# Designing a nanobody against a Thermanaerothrix DUF192 protein

The target is a DUF192 domain-containing protein from Thermanaerothrix.

Target sequence: MPLGIIQNLTRPLEIPLRVRVCSSYWERLRGLMFHPRLAPYEGILLVEPEEGRFQAAIHMLFMRFDIAVVWINRAGRVVDVRHARPWKGIYMPQQPASYILEIHPIHLSHFRVSDEVEITIL

Starting nanobody, numbered sequentially along the chain: DVQLQESGGGLVQAGGSLRLSCAASGSTVRLVYQGWWRQAPGKEREFVARISDKGRILLADSVKGRFTISIDSAENTLALQMNRLKPEDTAVYYCFADGDDLYWGQGTQVTVSS

Predicted starting complex, target first:
Amino acid sequence: MPLGIIQNLTRPLEIPLRVRVCSSYWERLRGLMFHPRLAPYEGILLVEPEEGRFQAAIHMLFMRFDIAVVWINRAGRVVDVRHARPWKGIYMPQQPASYILEIHPIHLSHFRVSDEVEITIL
Amino acid sequence: DVQLQESGGGLVQAGGSLRLSCAASGSTVRLVYQGWWRQAPGKEREFVARISDKGRILLADSVKGRFTISIDSAENTLALQMNRLKPEDTAVYYCFADGDDLYWGQGTQVTVSS
């Protein structure tokens, strides 16, 4: 899985996020399932083949920790931000998204709807 | 792996200037961000400045207008020009680079006397 560097251009992070990029069907479905924990500046970026609300929905089954979920549209704008908890069902963004960032909950305050995000895939 | 080596630190009187440099050696990994953090005695490490591979600059509020960050593309050397130095700027300054991994230098001491 490629590495991605994520920066918020609107509210710049002092340490940009380093995430694994999940683009295949199975990588996106599995996400962070069965992982024991998440380091503060680690995470995953789900890349959806199409922009949509239903296609960008996530589930928290078999997750072992809380996450911050940031939905980003094709233009690089944040369209939704949620605190997702294990086994609490399905989370769907309020607006269509092409990217889903799943990161440590400490970053919930680092993203707001309408922020511009720069995604660099290595 | 990338190895980072800082230089240019030293003792300077308040109001003076210093220029820090950071040379990267080792593999030719793509670096997306490069920058500076500092740590004063008894305090946590604090962000100073960074620059992206596209030239986007972020400076900490405490150094805006006094510090300038740049990359010398010919020598691939990161620089931090520090002007109008204050005693509060006294710290060990660390170079960092972000690419396939997060790399840190060993630090260079900057001491600003009153």
């Amino acid at each position: 899985m490629p590495l991605g560097i994520i920066q918020n251009l609107t509210r710049p992070l002092e340490i940009p996020l380093r995430v694994r990029v999940c683009s295949s069907y199975w990588e996106r479905l599995r996400g962070l399932m069965f992982h024991p924990r998440l380091a503060p500046y680690e995470g995953i970026l789900l890349v959806e083949p199409e922009e949509g609300r239903f296609q960008a929905a996530i589930h928290m089954l078999f997750m072992r920790f809380d996450i911050a979920v940031v939905w980003i549209n094709r233009a690089g704008r944040v369209v939704d931000v949620r605190h997702a908890r294990p086994w609490k069902g399905i989370y769907m963004p309020q607006q269509p998204a092409s990217y889903i960032l799943e990161i440590h909950p400490i970053h919930l305050s680092h993203f707001r709807v309408s922020d511009e995000v720069e995604i660099t895939i290595l | 792996d990338v190895q980072l080596q800082e230089s240019g630190g030293g003792l300077v009187q308040a109001g003076g200037s210093l220029r820090l440099s950071c040379a990267a050696s080792g593999s030719t990994v793509r670096l997306v961000y490069q920058g500076w953090w500092r740590q004063a005695p008894g305090k946590e490490r604090e962000f100073v400045a960074r620059i992206s591979d596209k030239g986007r600059i972020l400076l900490a509020d405490s150094v805006k207008g006094r510090f300038t960050i740049s990359i010398d593309s010919a020598e691939n050397t990161l620089a931090l020009q520090m002007n109008r130095l204050k005693p509060e700027d006294t710290a060990v300054y660390y170079c960092f680079a972000d690419g396939d991994d997060l790399y840190w230098g060993q630090g260079t001491q900057v001491t600003v006397s009153s």

All structures and binding outcomes here are computed, not measured.

## Positions in CDR2 and CDR3

Problem 1. The starting design is the first incumbent, the best design so far. Its placement on the target is uncertain, so its residues have no assignable contacts. What does Gly99→Gln, in the binder's CDR3, do to predicted binding?

Solution. It weakens predicted binding, and the edit is dropped. The mutant's placement is also uncertain, so no contact explains the loss.

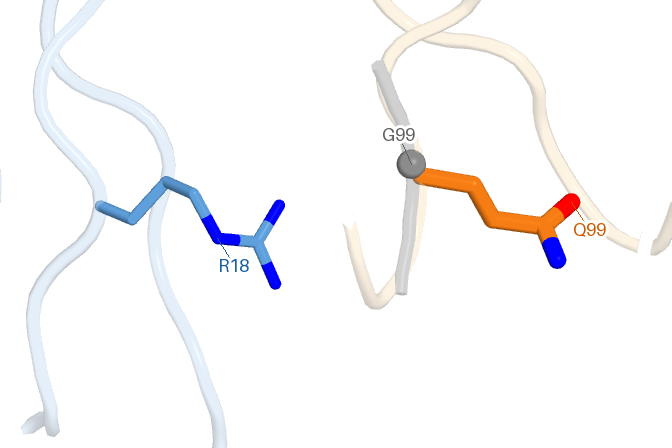
Gly99→Gln is shown with target Arg18, with the old residue in gray, the new in orange and the target's in blue. The close-ups each come from a single predicted structure, whose polar contacts are dashed; a bond that most other predictions lack is treated as absent in the text.

Problem 2. Is the mutant with Arg50→Val and Lys54→Arg in CDR2, plus Gly99→Tyr, a stronger predicted binder than the incumbent?

Solution. No, it is predicted to be weaker. It finds no reliable position, and the three edits cannot be judged separately.

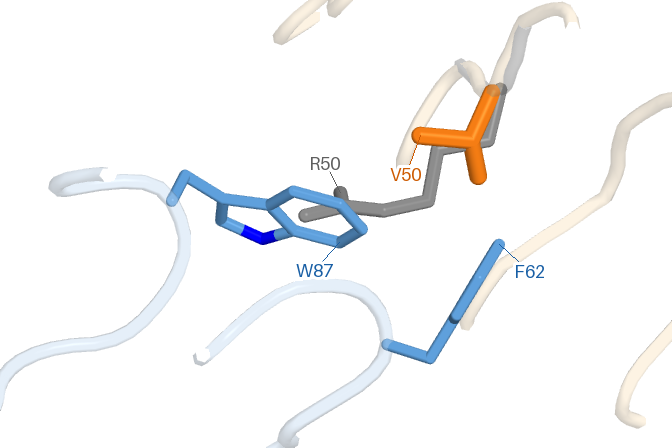
Arg50→Val is shown with target Phe62 and Trp87, the old binder laid onto the new pose.

Problem 3. With Arg56→Leu in CDR2, is the binder expected to hold onto the target as well as before?

Solution. No, it is expected to hold on less well. Arginine's charge or reach may be useful here, though neither model is firm enough to identify a partner.

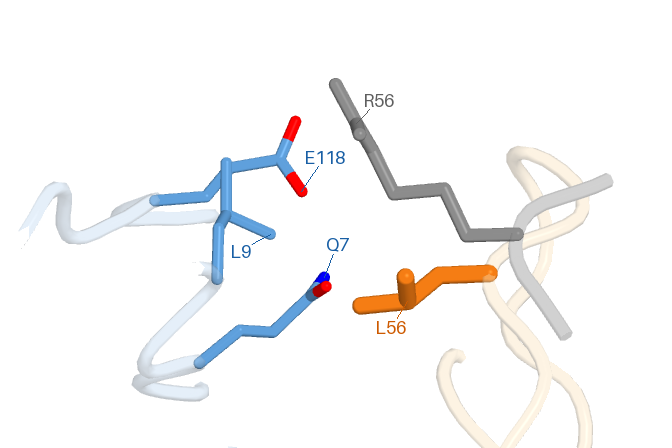
Arg56→Leu is shown with target Gln7, Leu9 and Glu118.

Problem 4. What does Arg50→Val do to predicted binding on its own?

Solution. It weakens predicted binding even without the other edits of Problem 2. The contacts are unresolved, but a short, nonpolar valine gives up arginine's hydrogen-bond donors, which may matter.

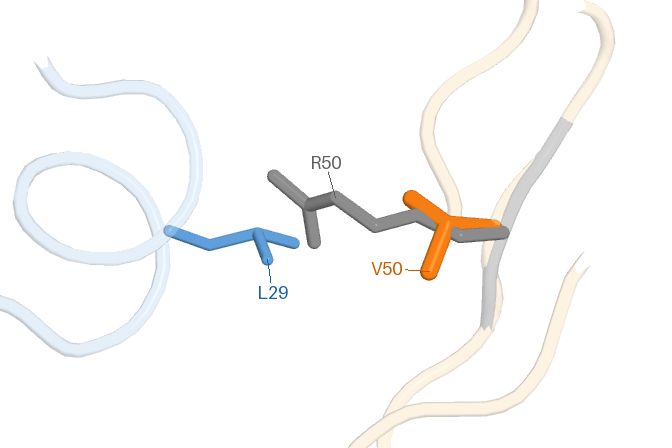
Arg50→Val is shown with target Leu29, the old binder superimposed on the new pose.

Problem 5. Is the Arg50→Tyr mutant, with an aromatic ring and a hydroxyl at that position, a stronger predicted binder than the incumbent?

Solution. No, it too is predicted to be weaker, and its placement is doubtful. Since neither valine nor tyrosine substitutes for arginine, bulk alone is probably not enough.

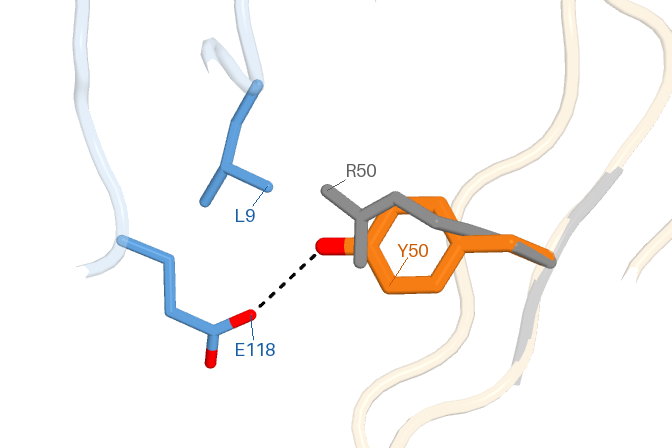
Arg50→Tyr is shown with target Leu9 and Glu118, the old binder laid onto the new pose.

## CDR1 with the other loops

Problem 6. The incumbent is still the starting design, with its contacts unknown. Given Tyr33→Thr in CDR1, Arg50→Asn in CDR2 and Leu102→Tyr in CDR3, is it expected to hold on as well as before?

Solution. No, its predicted hold is poorer. Losing Arg50 may again contribute, but there is no dependable complex to show which edit matters.

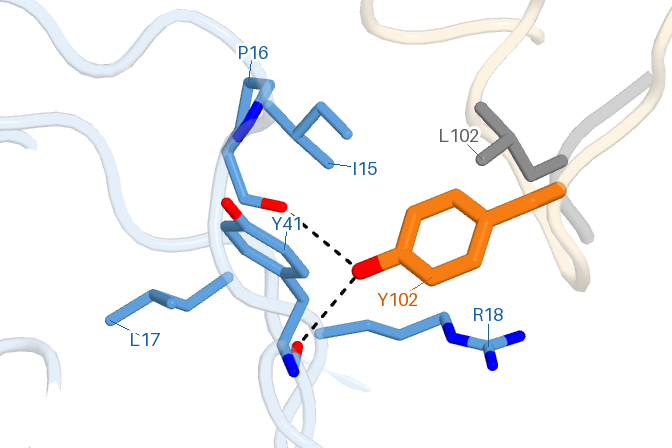
Leu102→Tyr is shown with target Ile15, Pro16, Leu17, Arg18 and Tyr41.

Problem 7. What do Val32→Glu in CDR1 and Arg50→Val and Arg56→Lys in CDR2 do to predicted binding?

Solution. They weaken it in the model, and the binding site remains unclear. Arg50→Val is unfavorable alone, so this says little about the other two edits.

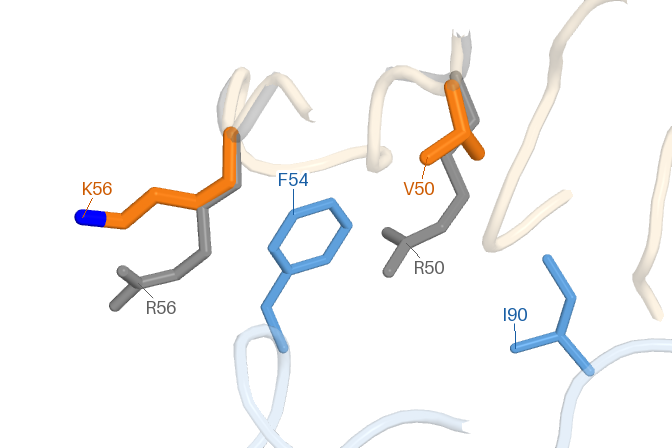
Arg50→Val and Arg56→Lys are shown with target Phe54 and Ile90, the old binder superimposed on the new pose.

Problem 8. Is the mutant with Arg30→Ile in CDR1, Leu58→Arg in CDR2 and Asp100→Gly in CDR3 a stronger predicted binder than the incumbent?

Solution. No, the prediction is weaker binding. Charge changes in all three loops, and no trustworthy contacts are available to explain the result.

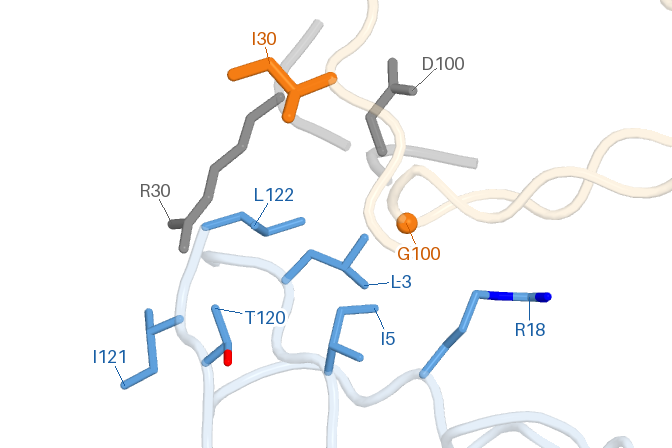
Asp100→Gly and Arg30→Ile are shown with target Leu3, Ile5, Arg18, Thr120, Ile121 and Leu122.

Problem 9. Val32→Ile and Tyr33→Trp enlarge two CDR1 side chains, while Gly99→Pro restricts the CDR3 backbone. Is this mutant expected to hold on as well as the incumbent?

Solution. No, it is expected to hold on less well. Extra bulk or lost flexibility could be responsible, but the model is too uncertain to tell.

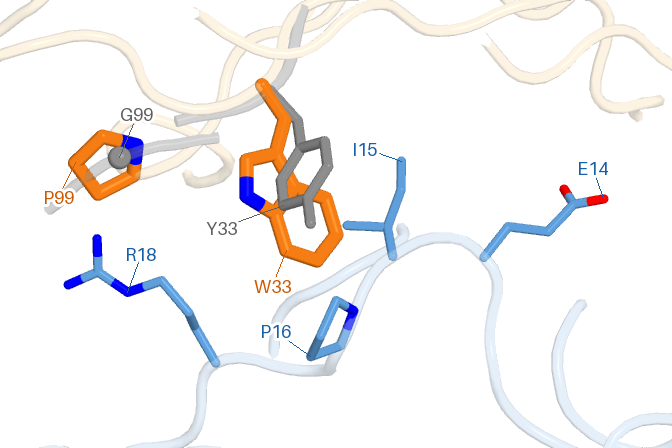
Tyr33→Trp and Gly99→Pro are shown with target Glu14, Ile15, Pro16 and Arg18, the old binder laid onto the new pose.

## Along CDR3

Problem 10. The starting design's CDR3 has aspartates at 98, 100 and 101, none with an established partner. What does Asp101→Gln do to predicted binding?

Solution. Nothing notable; predicted binding holds steady and the incumbent stays. Gln101 only grazes target Arg18, which suggests that it adds little.

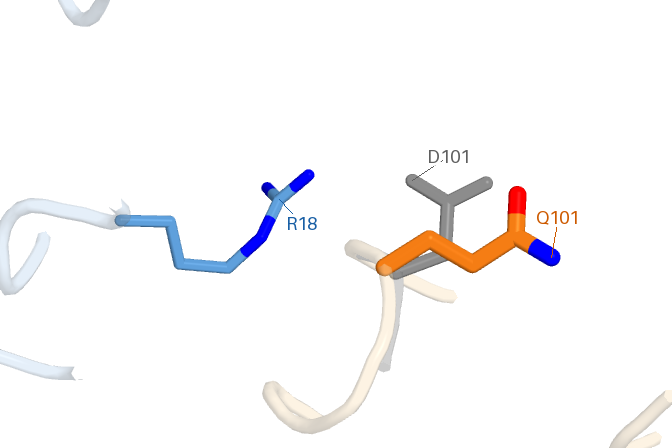
Asp101→Gln is shown with target Arg18.

Problem 11. Asp98→Leu replaces another of those aspartates. Is this mutant a stronger predicted binder than the incumbent?

Solution. Yes, it is predicted to be far stronger, and it becomes the incumbent. The binder now has a defined position, with Leu98 resting against target Ile5 and Pro16. Both are nonpolar, so a carboxylate there would probably shed water without gaining a polar partner. Leucine is similarly branched and can bury hydrophobic surface instead. As the only edit, it earns the credit.

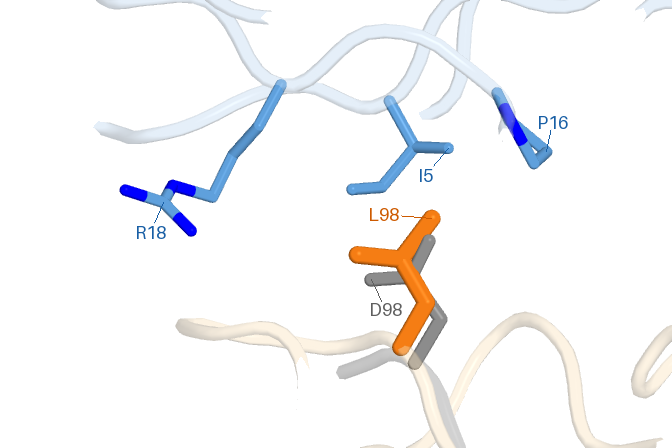
Asp98→Leu is shown with target Ile5, Pro16 and Arg18.

Problem 12. In the new incumbent, Leu98 meets target Ile5 and Pro16. Binder Gly99 skims target Ile5, Arg18 and Leu122, and binder Leu102 brushes target Ile15 and Arg18. With Leu98→Ala, Gly99→Asp and Leu102→Gln, is the predicted hold as good as before?

Solution. No, the predicted hold is far poorer, and the defined position is lost. Alanine probably covers too little of the nonpolar patch, although the two more polar replacements could also contribute.

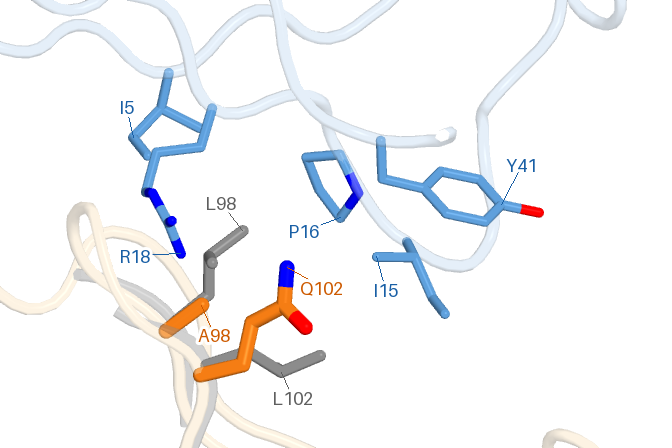
Leu102→Gln and Leu98→Ala are shown with target Ile5, Ile15, Pro16, Arg18 and Tyr41, the mutant laid onto the earlier design's pose.

Problem 13. Next to binder Leu98 and Gly99, with the contacts just described, Asp100 hydrogen-bonds through its backbone to target Arg18. What do Leu98→Trp, Gly99→Trp and Asp100→Tyr do to predicted binding?

Solution. They greatly weaken predicted binding, and the mutant cannot be placed reliably. Three consecutive aromatic residues may crowd the interface or reshape the loop, but no single edit can be blamed.

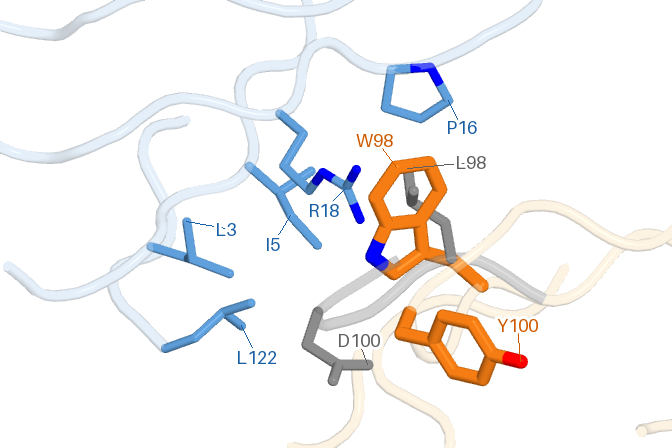
Leu98→Trp and Asp100→Tyr are shown with target Leu3, Ile5, Pro16, Arg18 and Leu122.

## Around the target's Ile5 and Pro16 patch

Problem 14. Binder Leu58 lies against target Pro12. Binder Asp100 has its backbone bond to target Arg18, and binder Leu102 lightly contacts target Ile15 and Arg18. Is the mutant with Leu58→Glu, Asp100→Tyr and Leu102→Tyr a stronger predicted binder than the incumbent?

Solution. No, it is predicted to be about equivalent, so it is not kept. Glu58 still meets target Pro12. Tyr100 keeps the backbone bond and adds packing with target Leu3 and Leu122. Tyr102 sits against target Ile15 and Arg18 and hydrogen-bonds to the target backbone at Pro16 and Arg18.

Elsewhere, binder Arg30, Trp37 and Leu98 gain contacts with target Leu122, Glu14 and Arg18, respectively, while binder Asp101 loses its salt bridge to target Arg18. That loss, or the cost of a charged glutamate beside a nonpolar proline, may offset the added packing.

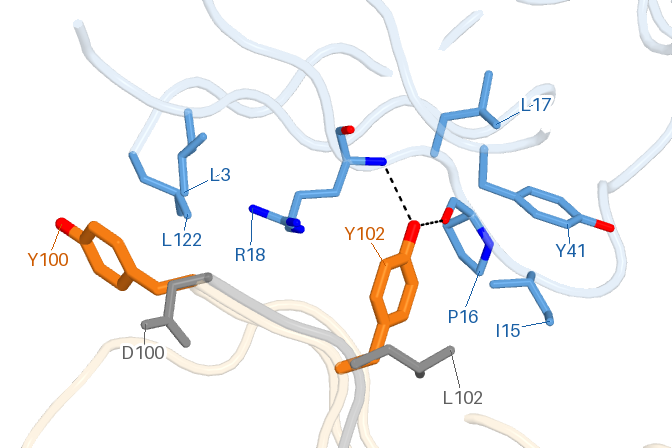
Leu102→Tyr and Asp100→Tyr are shown with target Leu3, Ile15, Pro16, Arg18, Tyr41 and Leu122.

Problem 15. Binder Leu31 in CDR1 and Asp53 in CDR2 have no consistent partners, while Leu58 contacts target Pro12. With Leu31→Phe, Asp53→Ser and Leu58→Tyr, is the binder expected to hold on as well as before?

Solution. No, it is expected to hold on far less well, and its placement becomes uncertain. Tyrosine may fit poorly beside target Pro12, or the other edits may disturb loop shapes. The contacts do not settle the matter.

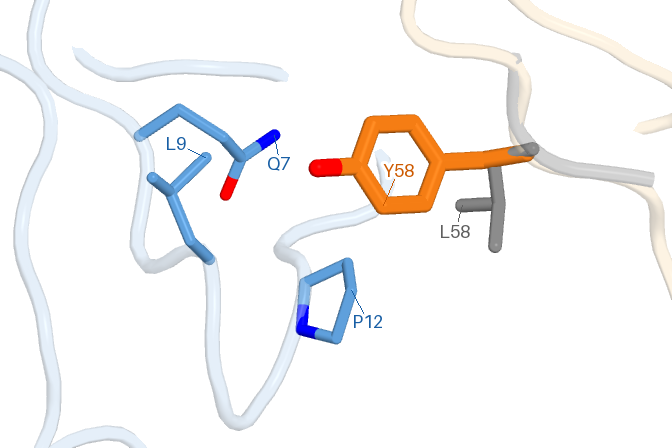
Leu58→Tyr is shown with target Gln7, Leu9 and Pro12.

Problem 16. Binder Tyr33 lies against target Ile5, Gln7 and Pro16 and hydrogen-bonds to target Glu118. Binder Asp100 still has its backbone bond to target Arg18, and Leu102 its glancing contact with target Ile15 and Arg18. What do Tyr33→His, Asp100→Tyr and Leu102→Tyr do to predicted binding?

Solution. They strengthen predicted binding, and all three join Leu98 in the incumbent. His33 keeps contact with target Gln7 and Pro16 but gives up Ile5 and Glu118. Tyr100 covers target Leu3 and Leu122 while retaining its backbone bond. Tyr102 nestles against target Ile15, Arg18 and Tyr41 and hydrogen-bonds to the target backbone at Pro16 and Arg18. Binder Trp37 and Arg50 also gain packing with target Glu14 and Pro16, respectively.

The tyrosine rings plausibly help by covering nonpolar surface, yet the same pair brings no net gain in Problem 14. The difference could come from introducing His33, keeping Leu58, or both.

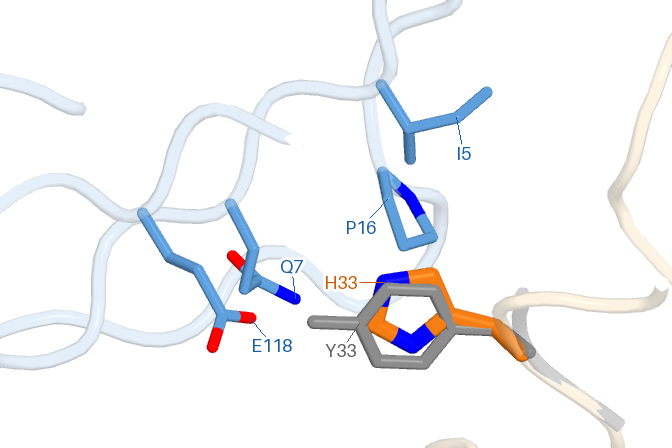
Tyr33→His is shown with target Ile5, Gln7, Pro16 and Glu118.

Problem 17. Binder Arg30 now just reaches target Thr120, Ile121 and Leu122. Binder Leu98 contacts target Ile5, Pro16 and Arg18, and binder Tyr100 covers target Leu3 and Leu122. Is the mutant with Arg30→Thr, Leu98→Ile and Tyr100→Asp a stronger predicted binder than the incumbent?

Solution. No, it is predicted to be weaker. Thr30 has no lasting contact, and Ile98 keeps target Ile5 and Pro16 but loses Arg18. Asp100 retains only the backbone bond to target Arg18. Reduced packing is the likely cause, though each edit's share is unknown.

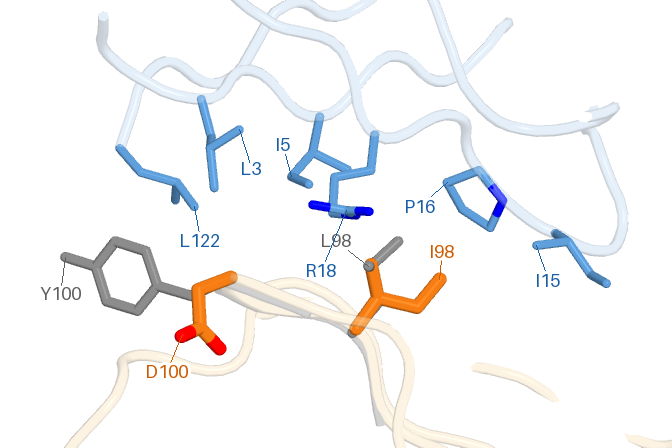
Leu98→Ile and Tyr100→Asp are shown with target Leu3, Ile5, Ile15, Pro16, Arg18 and Leu122.

## The whole interface

The best design overall is the mutant of Problem 16, carrying Tyr33→His, Asp98→Leu, Asp100→Tyr and Leu102→Tyr. It is predicted to bind far better than the start, with moderate confidence in the modeled interface.

Final sequence: DVQLQESGGGLVQAGGSLRLSCAASGSTVRLVHQGWWRQAPGKEREFVARISDKGRILLADSVKGRFTISIDSAENTLALQMNRLKPEDTAVYYCFALGYDYYWGQGTQVTVSS

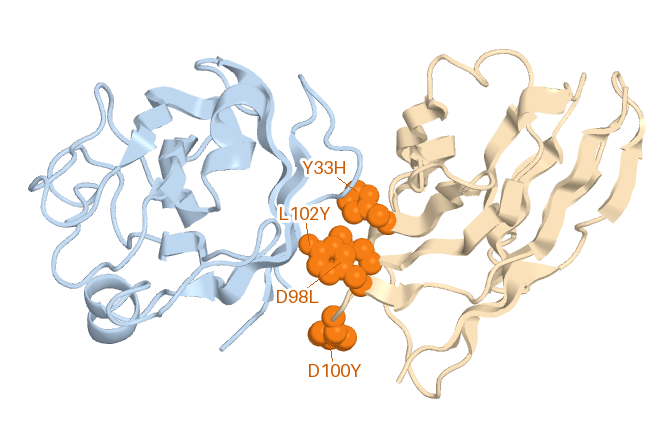
The final complex is shown with the target in pale blue, the binder in pale orange and the side chains that differ from the start as orange spheres.

Above all, the predictions favor a medium-sized nonpolar side chain at binder position 98, where leucine meets target Ile5, Pro16 and Arg18. They also favor, as a group, Tyr100 over target Leu3 and Leu122, Tyr102 combining packing with hydrogen bonds to the target backbone, and His33 against target Gln7 and Pro16.

They favor keeping the CDR2 arginines. In the final model, Arg50 hydrogen-bonds to the backbone of target Leu13 and Glu14, while Arg56 lies along target Leu9 and forms a salt bridge with target Glu118. Nonpolar and aromatic binder residues complete the interface, though none is tested alone: Val32 meets target Ile5 and Thr120, Leu58 meets target Pro12, and framework Trp37 and Phe47 meet target Glu14.

The predictions disfavor aspartate at binder position 98 and, in the starting design, valine or tyrosine at 50 and leucine at 56. Every mutant that replaces Gly99 fares worse, although only glutamine is tried alone. Alanine, tryptophan and isoleucine at 98 appear only in unfavorable combinations, so the best-supported choice for this loop is leucine followed by glycine.